# Fitting a minibinder to ureidoglycolate lyase

This site on ureidoglycolate lyase from Alphaproteobacteria poses a mixed chemical problem. Nonpolar valine, methionine and proline side chains lie close to glutamates and exposed backbone groups, so a binder has to cover greasy surface while finding partners for the polar atoms it takes away from water.

The binder is a 68-residue minibinder, and each round applies substitutions to the current lead, meaning the best design so far. All structures and outcomes here are computed predictions, with no experimental check.

Target sequence: MSAPLHATPLTAEAFAPFGDVLEVPTEPGRRVYFDRALANLRPDAPPSLSLILAAPVMGRPVPLVEIERHVFSSQSFVPLAPCRWLVLVAPHGADGGPDLAAARAFLPGPGQGITLKADTWHAPLTVLDTPAPFAIFMWRDWTAADEEIRPMAPLLVAV

Starting binder: MSEKYHLEIEYEGRKQRIFIKKVNGLYYVRVSSEDKLNSFKTAEEVKEFLRLYGVDLSEEEVEKYAKQ

The two are predicted to dock like this:
């Protein structure tokens, strides 16, 4: 039995190699822009905004069993209500695949979303404990080029 | 790794890949365009979930994909 990866709080500093942390301002009237990680590398791919009420994942430690990337698009995940959810990302290894030994797991805090840079290895949306609504935004043209998905041996994450 | 560990389907005119894996008695399922991890207690629940996407697997087929 391998020791689980321990999730840590999501911070902009720790997440910077992978994208932006979207942070809701704490005072009324202030707007903050999170445009730097948004990217569409296929000019003909249209924008895609979707909403989901995501059911929580069972099993603890959480077993993540596949990892993916969107080579040509950034992807934003924005919780629409307070919730517990899990973000797992990995840097590229020498062959361009995910370096799972260097994977990072994060627990977003209240009011935090993310934008993943294009081509970032990540686990799929993983909601914890209770169903939670999300807005998800990326560019996609609905071909196989929209995502590369790789199964992996279960990566156990303590939350 | 192997494409044998997922199915390819067409749903609403779009190609989807469906991944199924069993870990510690629980089933973990991904539909490619949704980028969301789903979990279920039984193969029957997986079958019912996949029917939302027009996929009609037998329990044996669910177990086959979940083992690989």
């Amino acid at each position: 039995m391998s020791a689980p990866l321990h999730a840590t709080p999501l911070t902009a500093e720790a997440f910077a190699p992978f994208g932006d942390v979207l942070e809701v301002p704490t005072e009324p009237g202030r707007r903050v822009y999170f445009d730097r990680a948004l990217a569409n590398l296929r000019p003909d791919a249209p924008p895609s905004l979707s909403l989901i009420l995501a059911a929580p994942v069972m099993g603890r430690p959480v077993p993540l069993v596949e990892i993916e990337r969107h080579v040509f698009s950034s992807q934003s995940f924005v919780p629409l209500a307070p919730c517990r959810w899990l973000v797992l990302v990995a840097p590229h290894g020498a062959d361009g695949g995910p370096d799972l030994a260097a994977a990072r797991a994060f627990l977003p805090g209240p009011g935090q979303g993310i934008t993943l840079k294009a081509d970032t290895w990540h686990a799929p949306l993983t909601v914890l404990d209770t169903p939670a609504p999300f807005a998800i935004f990326m560019w996609r043209d609905w071909t196989a080029a929209d995502e590369e998905i790789r199964p992996m041996a279960p990566l156990l994450v303590a939350v | 790794m192997s494409e044998k560990y997922h199915l390819e389907i067409e749903y609403e005119g779009r190609k989807q890949r469906i991944f199924i894996k069993k870990v510690n008695g629980l089933y973990y399922v991904r539909v490619s365009s949704e980028d969301k991890l789903n979990s279920f207690k039984t193969a029957e629940e997986v079958k019912e979930f996949l029917r939302l996407y027009g996929v009609d697997l037998s329990e044996e087929e669910v177990e086959k994909y979940a083992k690989q």

## The binder's basic side chains

Round 1 tries R14→E on the binder's second strand, and predicted binding is sharply reduced. The arginine lies against target W142, whereas the glutamate variant cannot be placed reliably. Arginine can stack on an indole ring and attract its π electrons, which a carboxylate would probably fail to do.

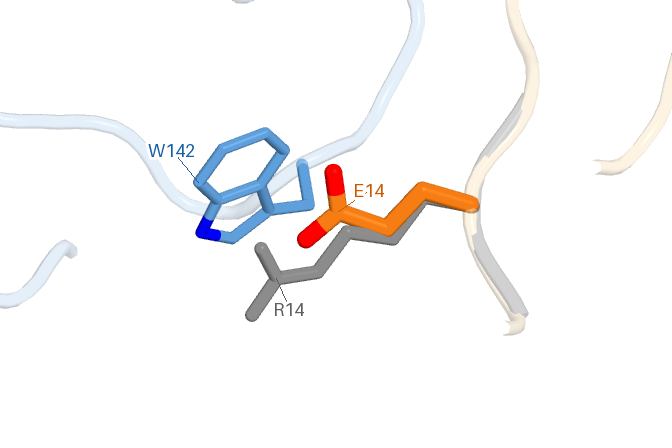
R14→E overlaid on the earlier pose near target W142, with the old side chain gray, the new one orange and target residues blue. Throughout, dashed lines are the polar contacts of just the one model drawn; a bond that most other predictions lack is treated as absent in the text.

Round 2 makes the loop substitution K41→Y, which the calculation strongly disfavors. The lysine rests on target M58, and with tyrosine there is no dependable binding mode. A rigid ring may fit less easily than a flexible chain, though the contacts do not establish this.

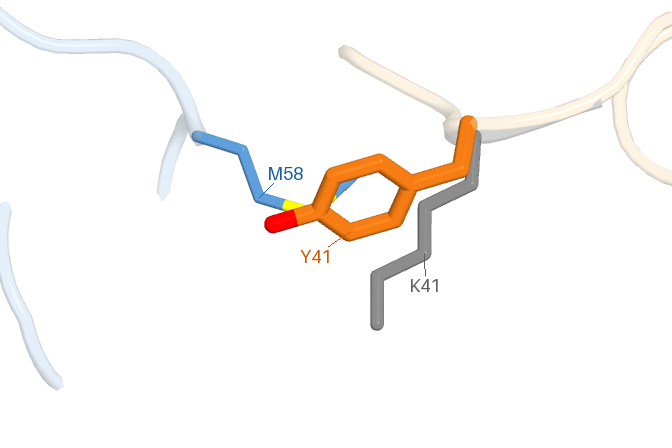
K41→Y superimposed on the earlier pose beside target M58.

In round 3, R30→H on the third strand is predicted to impair binding severely. The arginine forms salt bridges with target E66 and E68 and touches P124, while the variant's placement is uncertain. Histidine is shorter and mostly neutral, so it plausibly lacks the reach and charge that suit this acidic patch.

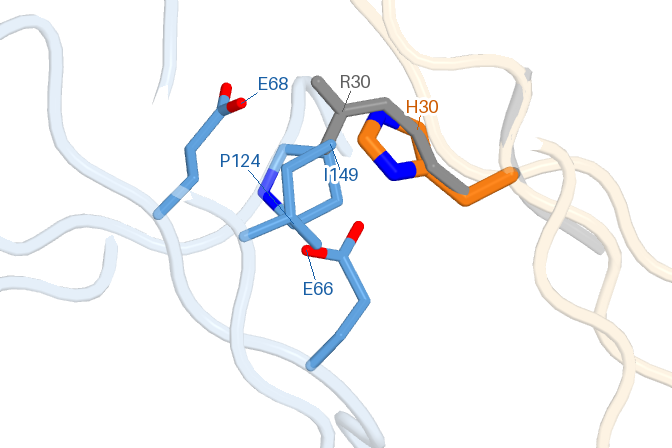
R30→H overlaid on the earlier pose, with target E66, E68, P124 and I149.

## The surface around target M58 and P154

Round 4 introduces N24→M + S39→I, and predicted binding is improved. In a binder loop, N24 has no steady partner, but methionine reaches target P154. On the fourth strand, S39 touches target V57 and M58 and hydrogen-bonds to the M58 backbone. Isoleucine keeps those neighbors, adds target P63 and pairs backbone to backbone with M58.

Nearby, binder V23 and Y28 gain contact with target V65, and Y28 hydrogen-bonds to the target P63 backbone. Binder F19, K21 and V23 lose their links to target I149, M152 and P63, respectively. Better nonpolar coverage is a reasonable explanation, but neither substitution can take the credit alone. Both are carried forward in the current lead.

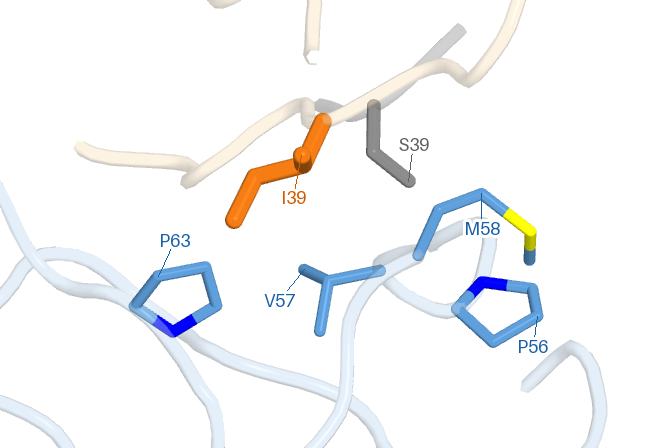
S39→I with target P56, V57, M58 and P63.

## The polar pocket and its acidic rim

With R14→L + D35→F in round 5, the modelled interaction gets much weaker. Binder D35 sits in a loop, hydrogen-bonding to target H70 and Q75 and pairing its backbone with target L125. It also lies near the like charge of target E68. Phenylalanine removes that repulsion, yet no reliable complex emerges. It may be too bulky and nonpolar here, although losing the arginine against target W142 could also be responsible.

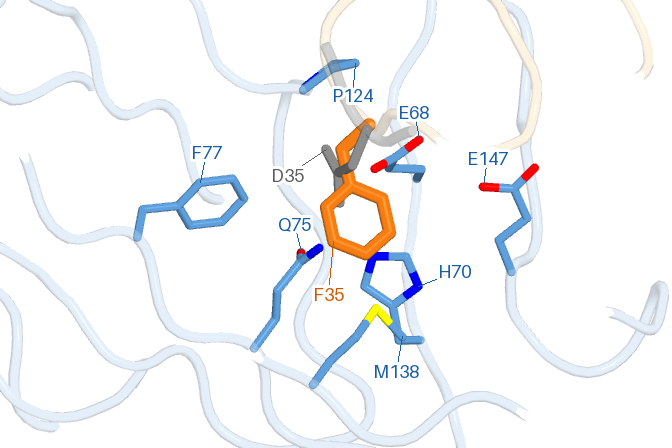
D35→F laid onto the earlier pose among target residues including E68, H70, Q75 and F77.

Round 6 tests D35→N + L37→I, and predicted binding falls steeply. Binder L37 nestles against target V57, P124 and T126 and, like D35, pairs with the target L125 backbone. The variant has no trustworthy pose. Asparagine alters charge and hydrogen bonding, while isoleucine moves a branch next to the backbone, and either might upset a closely fitted loop.

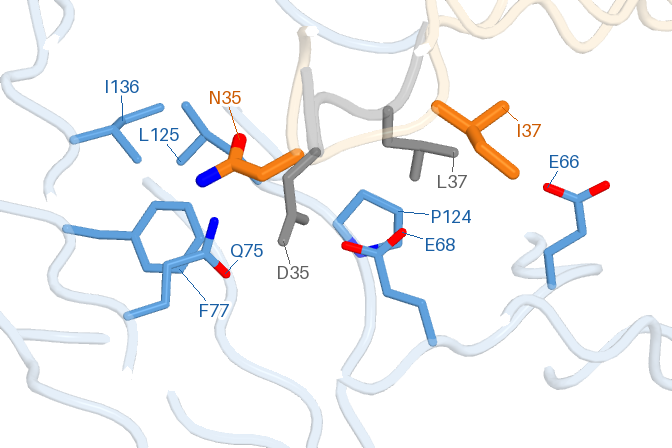
D35→N + L37→I overlaid on the earlier pose near target E68, Q75, P124 and L125.

Round 7 applies R30→H to the current lead, and the calculation heavily disfavors it. Here the arginine bridges to target E66 and lies against I149, while histidine again leaves the docking unresolved. The gains of round 4 apparently cannot make up for losing this arginine.

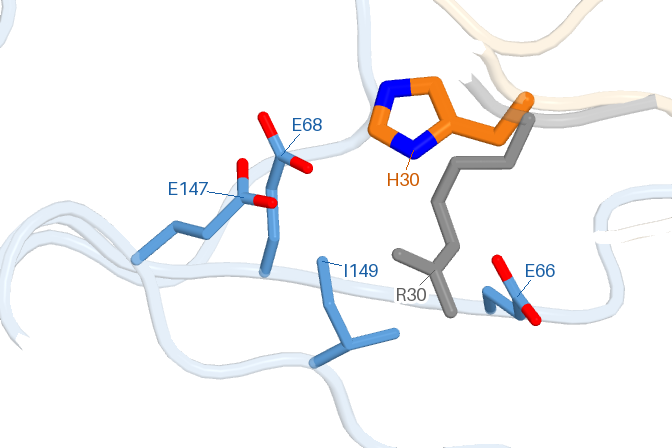
R30→H superimposed on the earlier pose, with target E66, E68, E147 and I149.

Round 8 combines R30→H + K41→L, and predicted binding is greatly reduced. Leucine could in principle replace the lysine's contact with target M58, but no credible arrangement is found. Losing the salt bridge to target E66 may be explanation enough, so this says little about leucine itself.

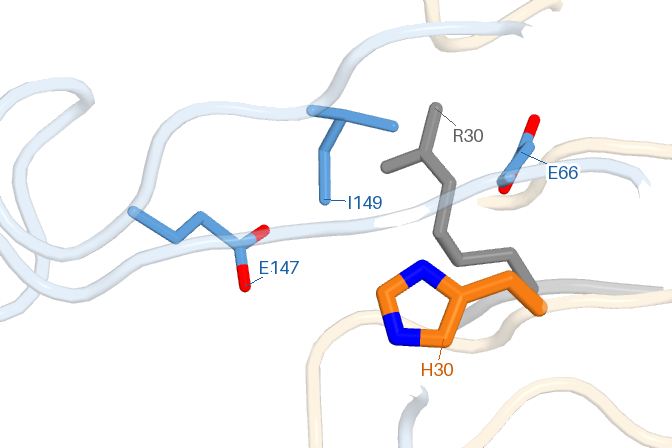
R30→H laid onto the earlier pose beside target E66, E147 and I149.

## The binder's first two strands

Round 9 makes F19→L on the second strand, and the modelled interaction gets stronger. Neither side chain has a lasting contact with the target. Elsewhere, binder E3 gains target P151 and binder M24 gains target L156, while binder K36 loses target I52. The smaller residue may let the binder settle differently, but local contacts do not explain the gain. L19 joins the current lead.

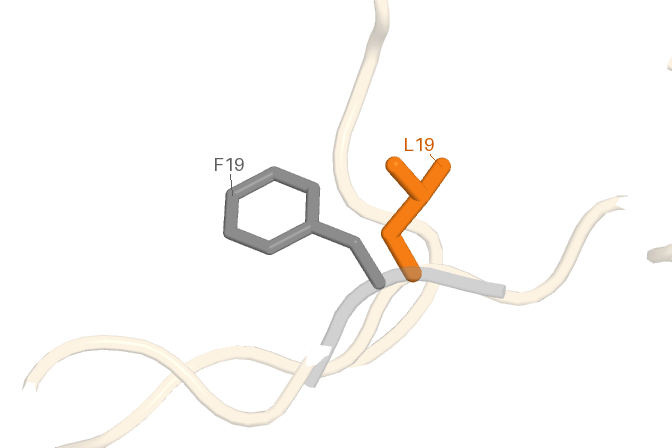
F19→L, with no target residue close enough to draw.

In round 10, H6→Y + R30→H is strongly disfavored by the calculation. Binder H6, on the first strand, has no steady target partner, and the variant cannot be positioned with confidence. Since replacing the arginine that pairs with target E66 is damaging alone, the tyrosine's share is unknown.

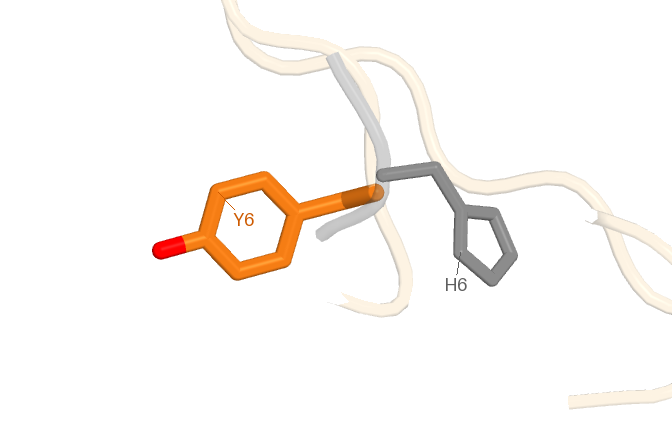
H6→Y overlaid on the earlier pose, with no target residue within drawing range.

## The binder's N-terminus, pocket loop and fourth strand

Round 11 tries S2→Y + I39→S, and predicted binding drops substantially. Binder S2 has no regular contact, while tyrosine reaches target P98. Serine at position 39 still touches target V57 and M58 and bonds to the M58 backbone, but gives up P63. Binder M24 also leaves target P154 and L156, although binder Y5 and L19 pick up target I149 and V65, respectively. Poorer nonpolar packing is a likely cause, and either substitution could contribute.

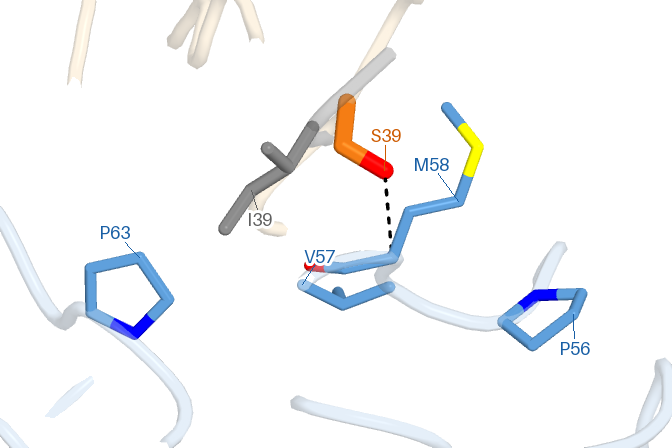
I39→S with target P56, V57, M58 and P63.

Round 12 brings H6→Y + D35→P, which is predicted to impair binding badly. In the current lead, D35 hydrogen-bonds to target H70, Q75 and H122, and the variant yields no convincing complex. Proline lacks both a carboxylate and a backbone NH, and it could distort the pairing with target L125. The accompanying tyrosine prevents a firm assignment.

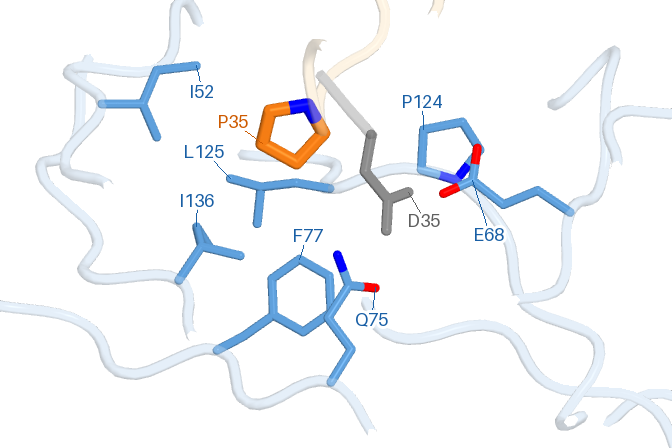
D35→P among target residues including E68, Q75, F77 and L125.

For S2→Y + H6→Y in round 13, the modelled interaction is far weaker. Neither original residue holds a steady target contact, and the variant's position is unresolved, so the contacts offer no explanation. An effect on the binder's own fold is possible.

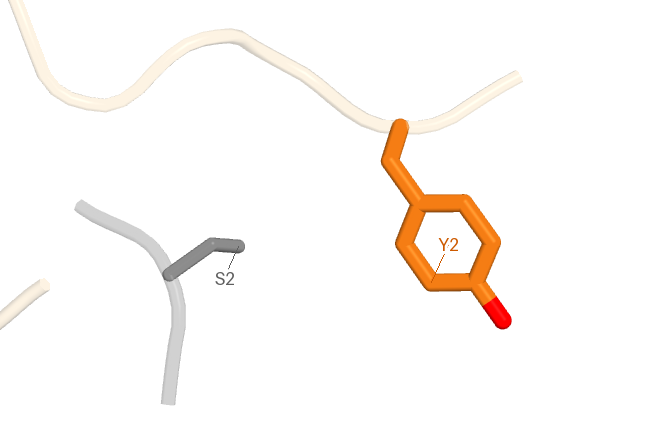
S2→Y superimposed on the earlier pose, with no target residue near enough to show.

Round 14 tests S33→D + D35→L, and the calculation disfavors it by a wide margin. Binder S33 touches target W142 and uses its backbone to hydrogen-bond with target R140 and E147. No reliable pose remains after the change. Aspartate might be repelled by target E147, while leucine cannot reproduce the side-chain hydrogen bonds of binder D35.

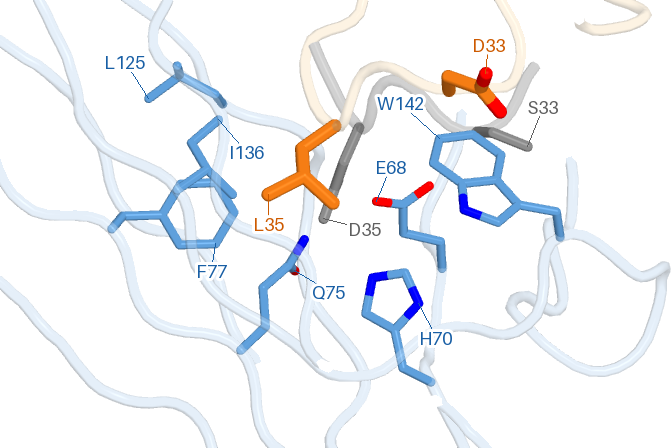
S33→D + D35→L overlaid on the earlier pose near target E68, H70, Q75 and W142.

In round 15, R30→H + I39→L leaves predicted binding much reduced. Binder H30 hydrogen-bonds to target E66 and E147 and still touches I149, but the salt bridge is gone. Binder L39 keeps target V57 and P63 while losing both packing and backbone pairing with M58. Binder K41 also leaves M58, and binder Y28 trades target P63 for E66. Leucine may suit this strand less well than β-branched isoleucine, though the histidine could account for the decline.

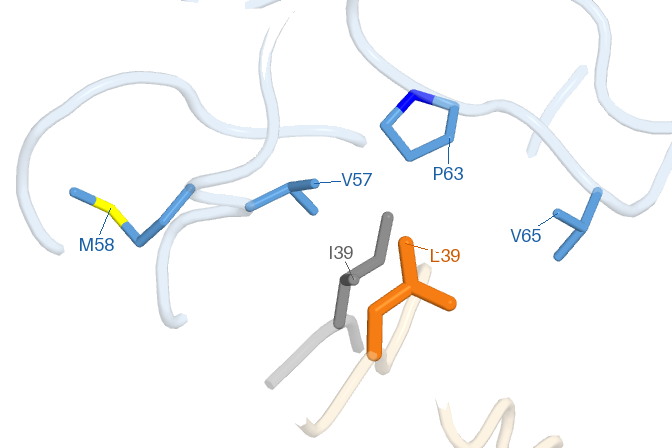
I39→L with target V57, M58, P63 and V65.

Round 16 makes I39→G alone, and the modelled interaction weakens greatly. Where isoleucine covers target V57, M58 and P63, glycine only grazes M58. Binder Y28 loses target P63 and binder M24 loses target L156, and new contacts from binder E3 and Y5 do not compensate. Glycine probably both empties the patch and loosens the strand.

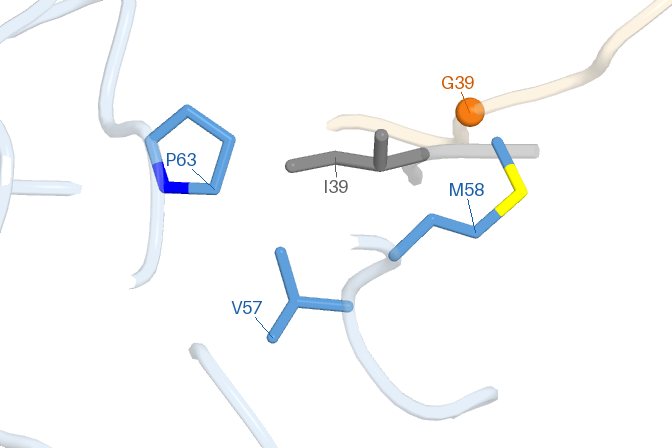
I39→G with target V57, M58 and P63.

## What the target wants from a binder

The best design overall carries F19→L + N24→M + S39→I. Its predicted binding is far better than that of the starting design, and its interface is modelled with confidence.

Final binder: MSEKYHLEIEYEGRKQRILIKKVMGLYYVRVSSEDKLNIFKTAEEVKEFLRLYGVDLSEEEVEKYAKQ

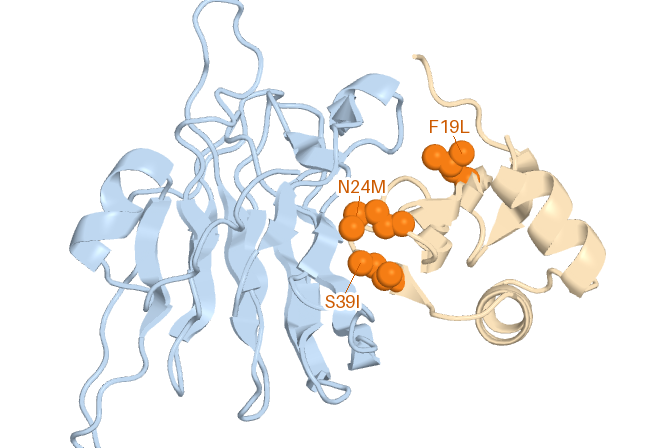
The final complex, with the target pale blue, the binder pale orange and side chains that differ from the start as orange spheres.

The predictions favor nonpolar coverage of target V57, M58, P63 and V65. Isoleucine at binder position 39 supplies packing and backbone pairing, supported by binder Y28 and V23, while binder M24 extends the coverage to target P154 and L156. Leucine is preferred to phenylalanine at binder position 19, apparently indirectly.

Among the binder's basic residues, the calculation favors keeping R30 against target E66, R14 against target W142 and K41 against target M58. It also favors an intact binder loop, with S33 near target E147, D35 bonding to target H70, Q75 and H122, and L37 pairing with target L125, although these positions are only ever changed in combinations.

The clearest things to avoid in the binder, on these predictions, are glutamate at 14, histidine at 30, glycine at 39 and tyrosine at 41. Paired tyrosines at 2 and 6 are also disfavored, so a position without a target contact is not necessarily free to change.